# Designing an antibody Fv against a MoaD/ThiS family protein

The target is a MoaD/ThiS family protein from Hyphomicrobiales: MSIRVHGRLHGLLRLIVDDPEGKCDVQLAPDADVNEFLDHIGARNKAWIVSVNGTLRLGGHKLQDGDEIDCYPQLSGG

The starting Fv, with heavy (HC) and light (LC) chains each numbered sequentially: VH: QVQLQQSGAELVRAGSSVKMSCKASGYTFTNYLMNWVKQRPGQGLEWIGYILALLGLTSYNEKFKGKTTLTVDRSSSTAYMQLRSLTSEDAAVYFCARTDHYGGSIEGRYMGSWGQGTTLTVSS VL: DIQMTQTTSSLSASLGDRVTISCRASQDIYKDFNWYQQKPDGTVKLLIYYTDNLQSGVPSRFSGSGSGTDYSLTISNLEHEDIATYFCQQDYDLPLTFGGGTKLEIK

Nothing here has been assayed: all structures and binding effects are model predictions.

## Round 1

HC Arg109 hydrogen-bonds to target Trp48's backbone, and LC Leu94 rests against target Leu58. Where does changing HC arginine 109 to phenylalanine and LC leucine 94 to tryptophan leave predicted binding?

Far behind the starting design, which remains the running best. The variant cannot be placed reliably on the target; a lost hydrogen bond or added bulk may be responsible.

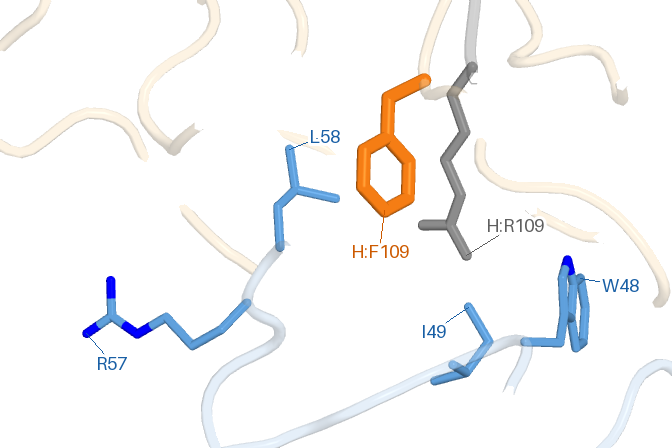
HC arginine 109 (gray) to phenylalanine (orange), overlaid on the earlier pose beside target Trp48 and Leu58 (blue). These views use one predicted model apiece and draw its polar contacts as dashes; the description keeps to bonds found in a majority of the models.

## Round 2

HC Asn31 touches target Leu75 and hydrogen-bonds to Ser76's backbone. HC Ile106 contacts target Val50 and Leu58 and shares a backbone hydrogen bond with Ala47. Does changing HC asparagine 31 to serine and isoleucine 106 to tyrosine gain or lose affinity?

It loses predicted affinity heavily. Serine keeps little contact, while tyrosine reaches further target residues, including Val34 and Leu38. Its ring may crowd this hydrophobic patch.

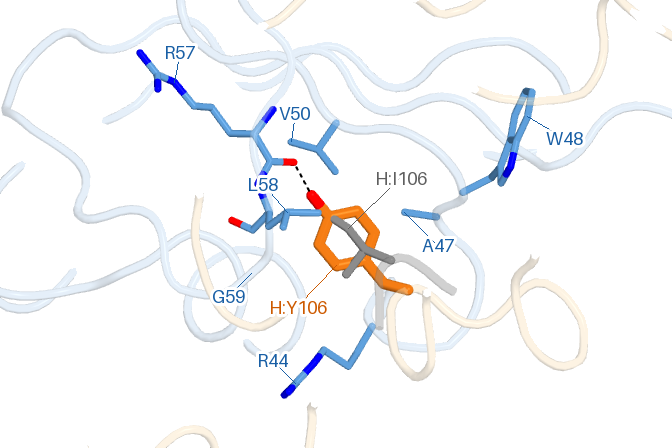
HC isoleucine 106 to tyrosine, near target Ala47, Val50 and Leu58.

## Round 3

HC Leu54 meets target Leu75, and HC Ile106 meets target Ala47, Val50 and Leu58. Would HC leucine 54 to methionine with isoleucine 106 to valine be worth keeping?

No, modelled binding declines. Methionine retains target Leu75, but valine trades Leu58 for Leu38 and may fill the patch less well.

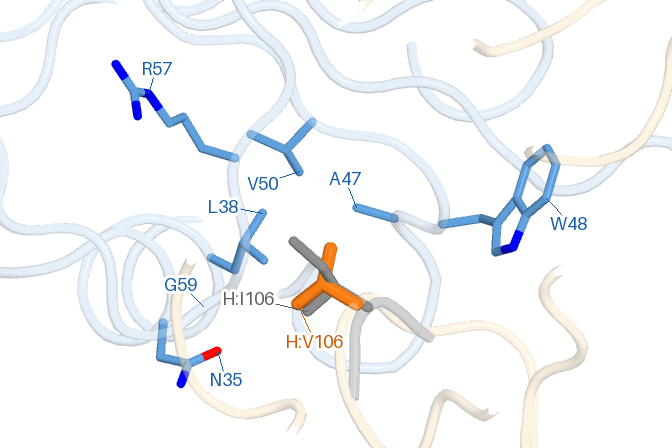
HC isoleucine 106 to valine, near target Leu38, Ala47 and Val50.

## Round 4

HC His101 lies against target Trp48 and hydrogen-bonds to it; HC Ser105 touches target Asn45. Where does a variant changing HC histidine 101 to glutamine and serine 105 to threonine stand?

Ahead in predicted binding, so both substitutions carry forward. Glutamine keeps the hydrogen bond, threonine keeps its neighbour, and HC Ile106 adds target Ile49. The pair may seat the loop better.

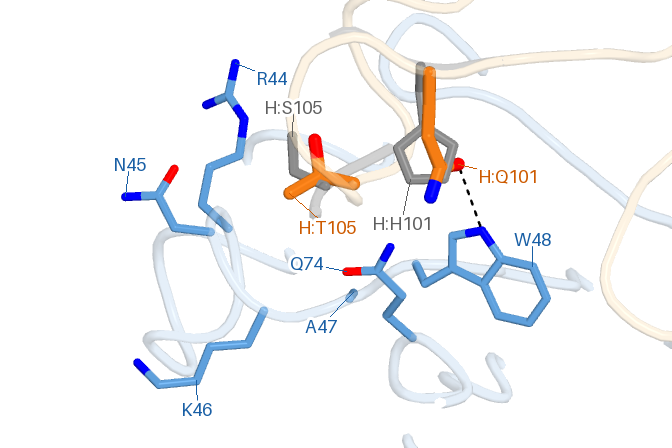
HC histidine 101 to glutamine and serine 105 to threonine, near target Asn45 and Trp48.

## Round 5

LC Tyr92 meets target Gly60 through packing and a backbone hydrogen bond; LC Leu94 touches target Leu58. Does affinity rise or fall with LC tyrosine 92 to glutamine and leucine 94 to phenylalanine?

Computed affinity falls sharply. Glutamine keeps only the hydrogen bond, and phenylalanine spreads across target Leu56, Arg57 and Leu58. HC Ile106 loses target Ile49 and LC Asp93 loses target His61, suggesting a disturbed fit.

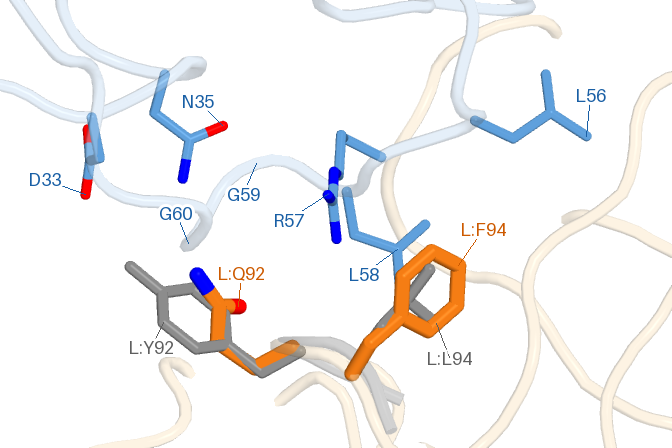
LC tyrosine 92 to glutamine and leucine 94 to phenylalanine, near target Leu58 and Gly60.

## Round 6

HC Gln101 hydrogen-bonds to target Trp48, while HC Ile106 engages target Ala47 and the hydrophobic patch. Is HC glutamine 101 to tyrosine with isoleucine 106 to proline worth adopting?

No, predicted binding declines steeply. Tyrosine touches target Trp48 without the bond, and proline retains only Leu38. Proline has no backbone NH to donate, which probably contributes.

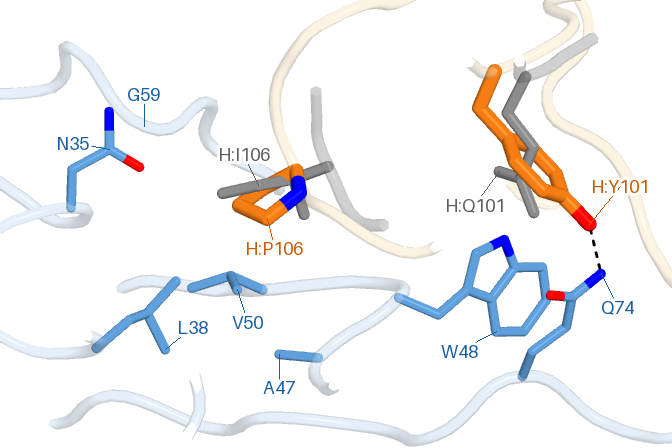
HC glutamine 101 to tyrosine and isoleucine 106 to proline, near target Leu38, Ala47 and Trp48.

## Round 7

HC Leu33 grazes target Ile49 and Leu56, and HC Leu57 leans on the latter. Where do HC leucine 33 to glycine and leucine 57 to valine put the design?

Far behind the running best in modelled binding, with no dependable placement. Smaller side chains may remove hydrophobic support, and glycine may loosen its loop.

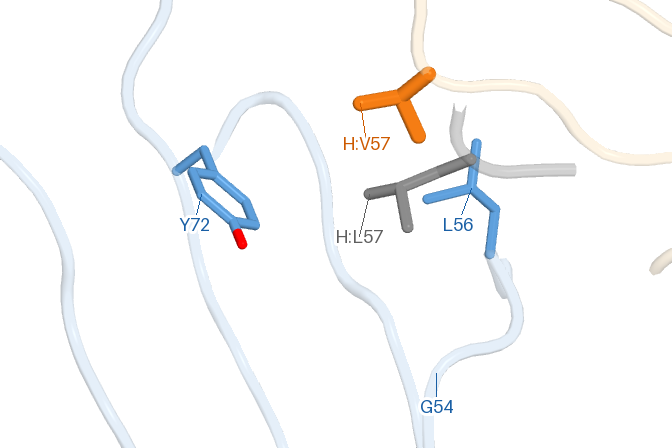
HC leucine 57 to valine, near target Leu56 and Tyr72.

## Round 8

LC Tyr92 lies against target Gly60, their backbones hydrogen-bonded. Does LC tyrosine 92 to phenylalanine gain or lose affinity?

It gains predicted affinity and joins the running best. Both interactions persist, so contacts alone do not explain the gain. The ring seems sufficient, and the hydroxyl may be costly to take out of water.

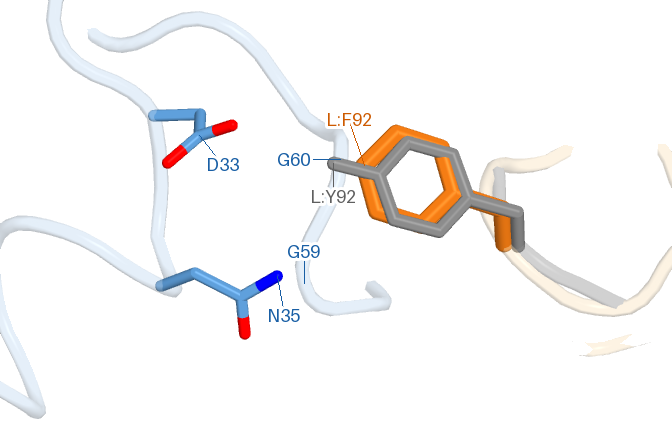
LC tyrosine 92 to phenylalanine, near target Asp33 and Gly60.

## Round 9

LC Phe92 engages target Gly60, while LC Leu96 skims target Leu58. Would LC phenylalanine 92 to tyrosine with leucine 96 to aspartate be worth keeping?

No, computed binding declines, although tyrosine adds a hydrogen bond to target Asp33. The pair reverses the previous gain and puts a charge near hydrophobic target Leu58; both could hurt.

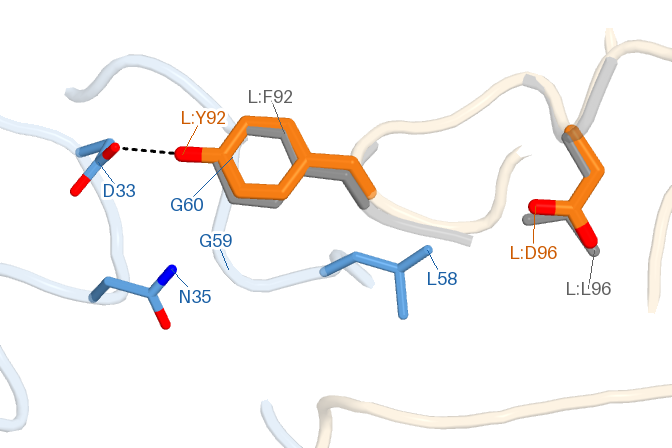
LC phenylalanine 92 to tyrosine and leucine 96 to aspartate, near target Asp33, Leu58 and Gly60.

## Round 10

HC Leu33 now contacts target Ile49, and LC Asp91 just reaches target Leu58. Where does the design stand with HC leucine 33 to proline and LC aspartate 91 to threonine?

Ahead in predicted binding, and both are kept. Proline makes no lasting contact, and threonine remains marginal. Target Trp48 switches from HC Leu52 to HC Leu54, and HC Ile106 loses target Ile49. The contacts offer no clear cause; loop stiffening or charge removal might help.

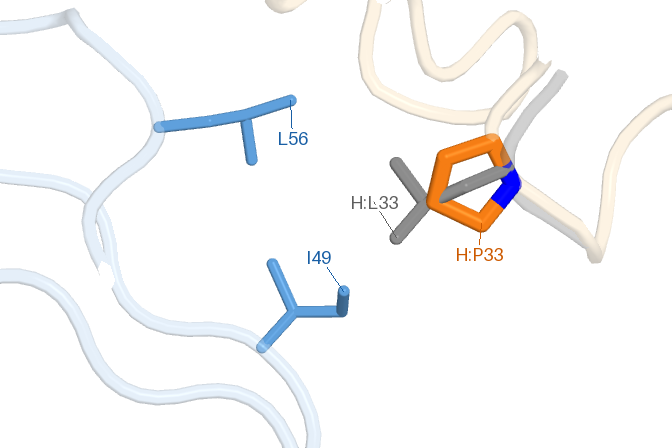
HC leucine 33 to proline, near target Ile49 and Leu56.

## Round 11

HC Ile106 engages target Leu38, Ala47, Val50 and Leu58, the last shared with LC Leu94. Do HC isoleucine 106 to leucine and LC leucine 94 to glutamine gain or lose affinity?

Neither, by prediction, so the running best stays. The new leucine exchanges target Leu38 for Ile49 and loses the Ala47 bond. Glutamine keeps target Leu58 and hydrogen-bonds to Leu56's backbone, perhaps compensating.

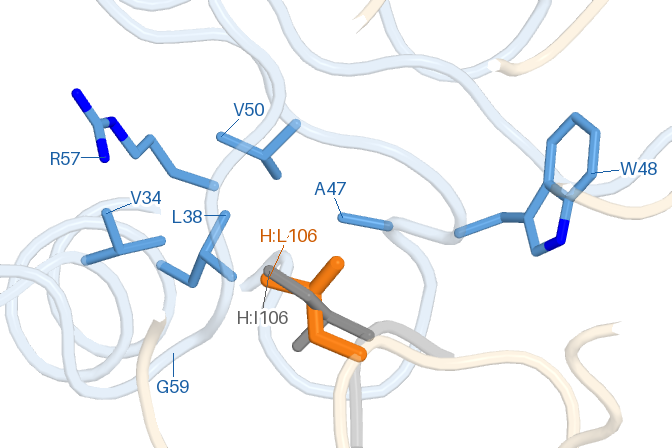
HC isoleucine 106 to leucine, near target Leu38, Ala47 and Val50.

## Round 12

HC Gly56 has no consistent target contact. Is HC glycine 56 to asparagine worth adopting?

Not especially; modelled binding barely changes, and glycine stays. HC Leu57 picks up target Ser51, but asparagine finds no partner, probably lying too far away.

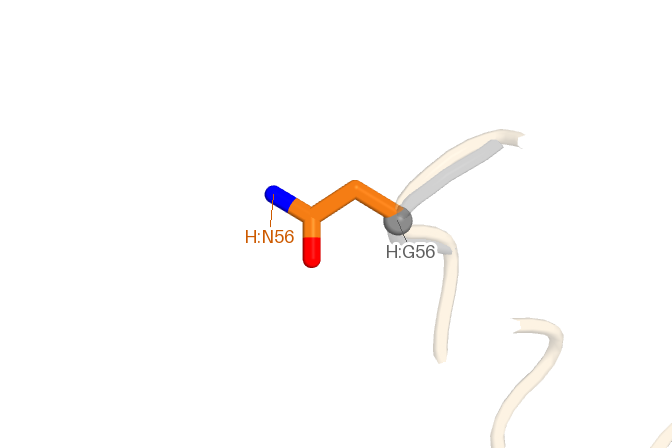
HC glycine 56 to asparagine, with no target residue close enough to show.

## Round 13

HC Gly104 brushes target Ala47, Trp48 and Gln74. LC Asp93 touches target Gly60 and hydrogen-bonds to His61's backbone. Where do HC glycine 104 to histidine and LC aspartate 93 to glycine leave predicted binding?

Far behind the running best. Histidine hydrogen-bonds to target Gln74, but both aspartate contacts vanish, HC Leu54 loses target Trp48, and HC Ile106 loses target Leu38. These losses likely outweigh the new bond.

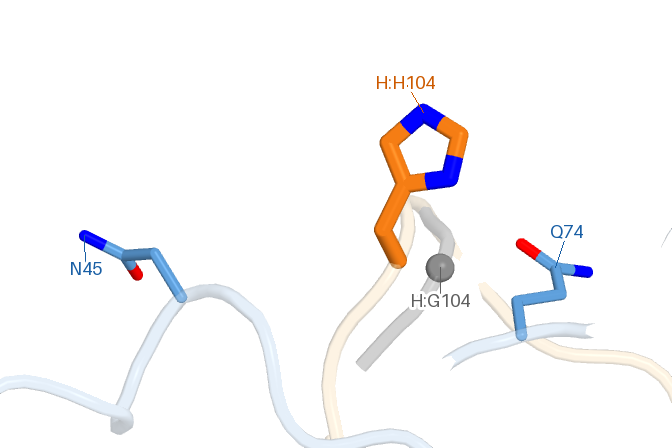
HC glycine 104 to histidine, near target Asn45 and Gln74.

## Round 14

HC Ser59 touches target Leu56 and hydrogen-bonds to its backbone; HC Glu107 now only grazes target Arg44. Does affinity rise or fall with HC serine 59 to asparagine and glutamate 107 to arginine?

Expected affinity falls. Asparagine keeps the bond but leans on target Thr55 instead, and HC Gln101 loses its bond to target Trp48. The new arginine sits near target Arg44, suggesting repulsion.

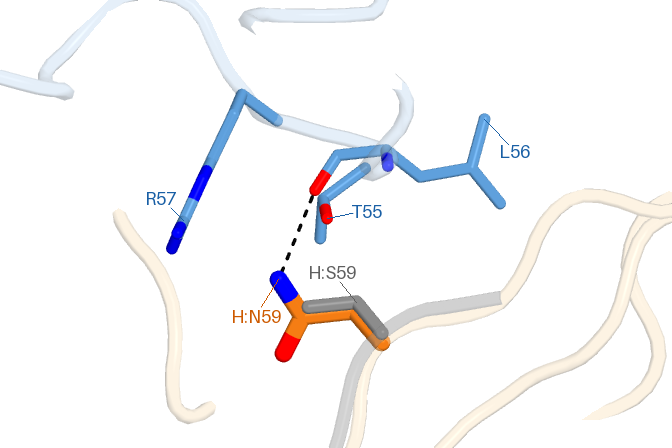
HC serine 59 to asparagine, near target Thr55 and Leu56.

## Round 15

HC Leu54 bridges target Trp48 and Leu75, while HC Thr58 shares a backbone hydrogen bond with target Leu56. Would HC leucine 54 to isoleucine with threonine 58 to proline be worth keeping?

No, predicted binding declines. Isoleucine keeps only target Leu75, proline loses the bond, and HC Ser59 loses its packing against target Leu56. Disrupted backbone pairing is a plausible contributor.

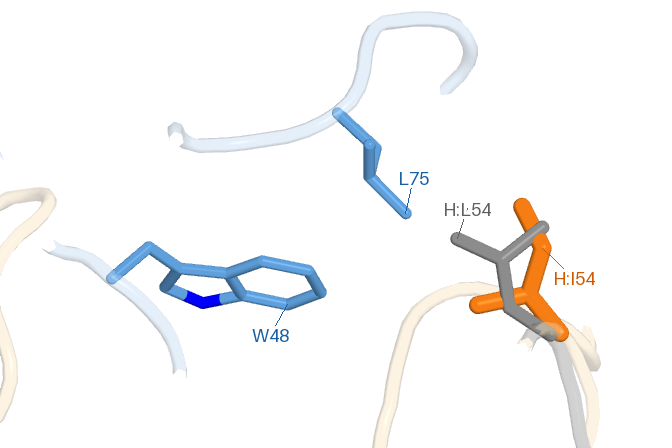
HC leucine 54 to isoleucine, near target Trp48 and Leu75.

## Round 16

HC Asn31 now scarcely reaches target Trp48 and Leu75. Where does HC asparagine 31 to leucine stand?

Level with the running best in computed binding, and it is set aside. Leucine settles against target Leu75, a contact perhaps too peripheral to matter.

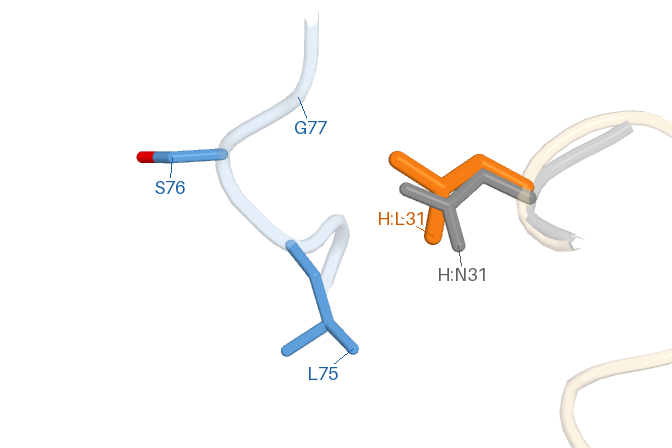
HC asparagine 31 to leucine, near target Leu75 and Ser76.

## Round 17

HC Leu57 contacts target Leu56, and LC Asp93 engages target Gly60 and His61. Do HC leucine 57 to tyrosine and LC aspartate 93 to serine gain or lose affinity?

They lose predicted affinity by a wide margin. Tyrosine packs more broadly and hydrogen-bonds to target Ser51 and Tyr72, but serine drops the bond to target His61. That loss echoes rounds 5 and 13, though tyrosine's bulk could also be responsible.

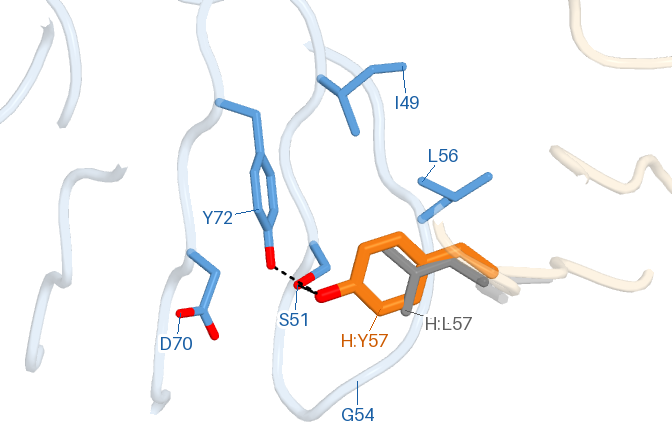
HC leucine 57 to tyrosine, near target Ser51, Leu56 and Tyr72.

## What the target wants

The overall best comes from round 10 and is predicted to bind far better than the start. It carries HC Pro33, Gln101 and Thr105 with LC Thr91 and Phe92: VH: QVQLQQSGAELVRAGSSVKMSCKASGYTFTNYPMNWVKQRPGQGLEWIGYILALLGLTSYNEKFKGKTTLTVDRSSSTAYMQLRSLTSEDAAVYFCARTDQYGGTIEGRYMGSWGQGTTLTVSS VL: DIQMTQTTSSLSASLGDRVTISCRASQDIYKDFNWYQQKPDGTVKLLIYYTDNLQSGVPSRFSGSGSGTDYSLTISNLEHEDIATYFCQQTFDLPLTFGGGTKLEIK

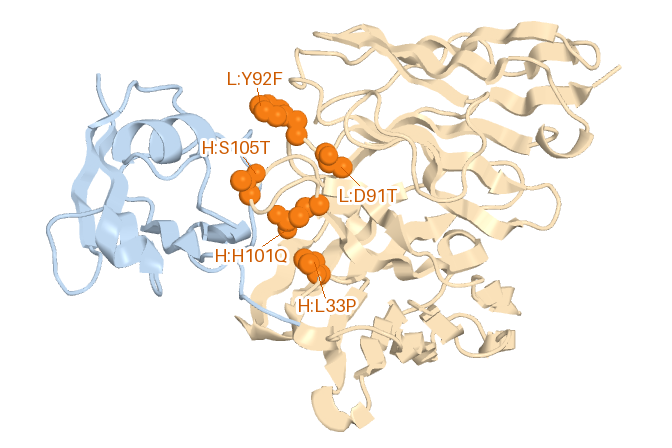
The final complex, with the target pale blue, the binder pale orange and substituted side chains as orange spheres.

The predictions favor medium-sized aliphatic side chains on the target's hydrophobic surfaces: HC Ile106 against target Leu38, Val50 and Leu58, HC Leu54 against target Trp48 and Leu75, HC Leu57 against target Leu56, and LC Leu94 against target Leu58. HC Leu106 with LC Gln94 is tolerated.

They also favor keeping the hydrogen bonds from HC Thr58 and Ser59 to target Leu56, HC Gln101 and Arg109 to target Trp48, and LC Asp93 to target His61. Phenylalanine at LC 92, beside target Gly60, is the only gain traced to a single substitution.

Changes to avoid, although each was tried only in a pair, include aromatics at HC 57, HC 106 or LC 94, proline at HC 58 or HC 106, and positive charge near target Arg44. Extra contacts alone do not ensure better predicted binding.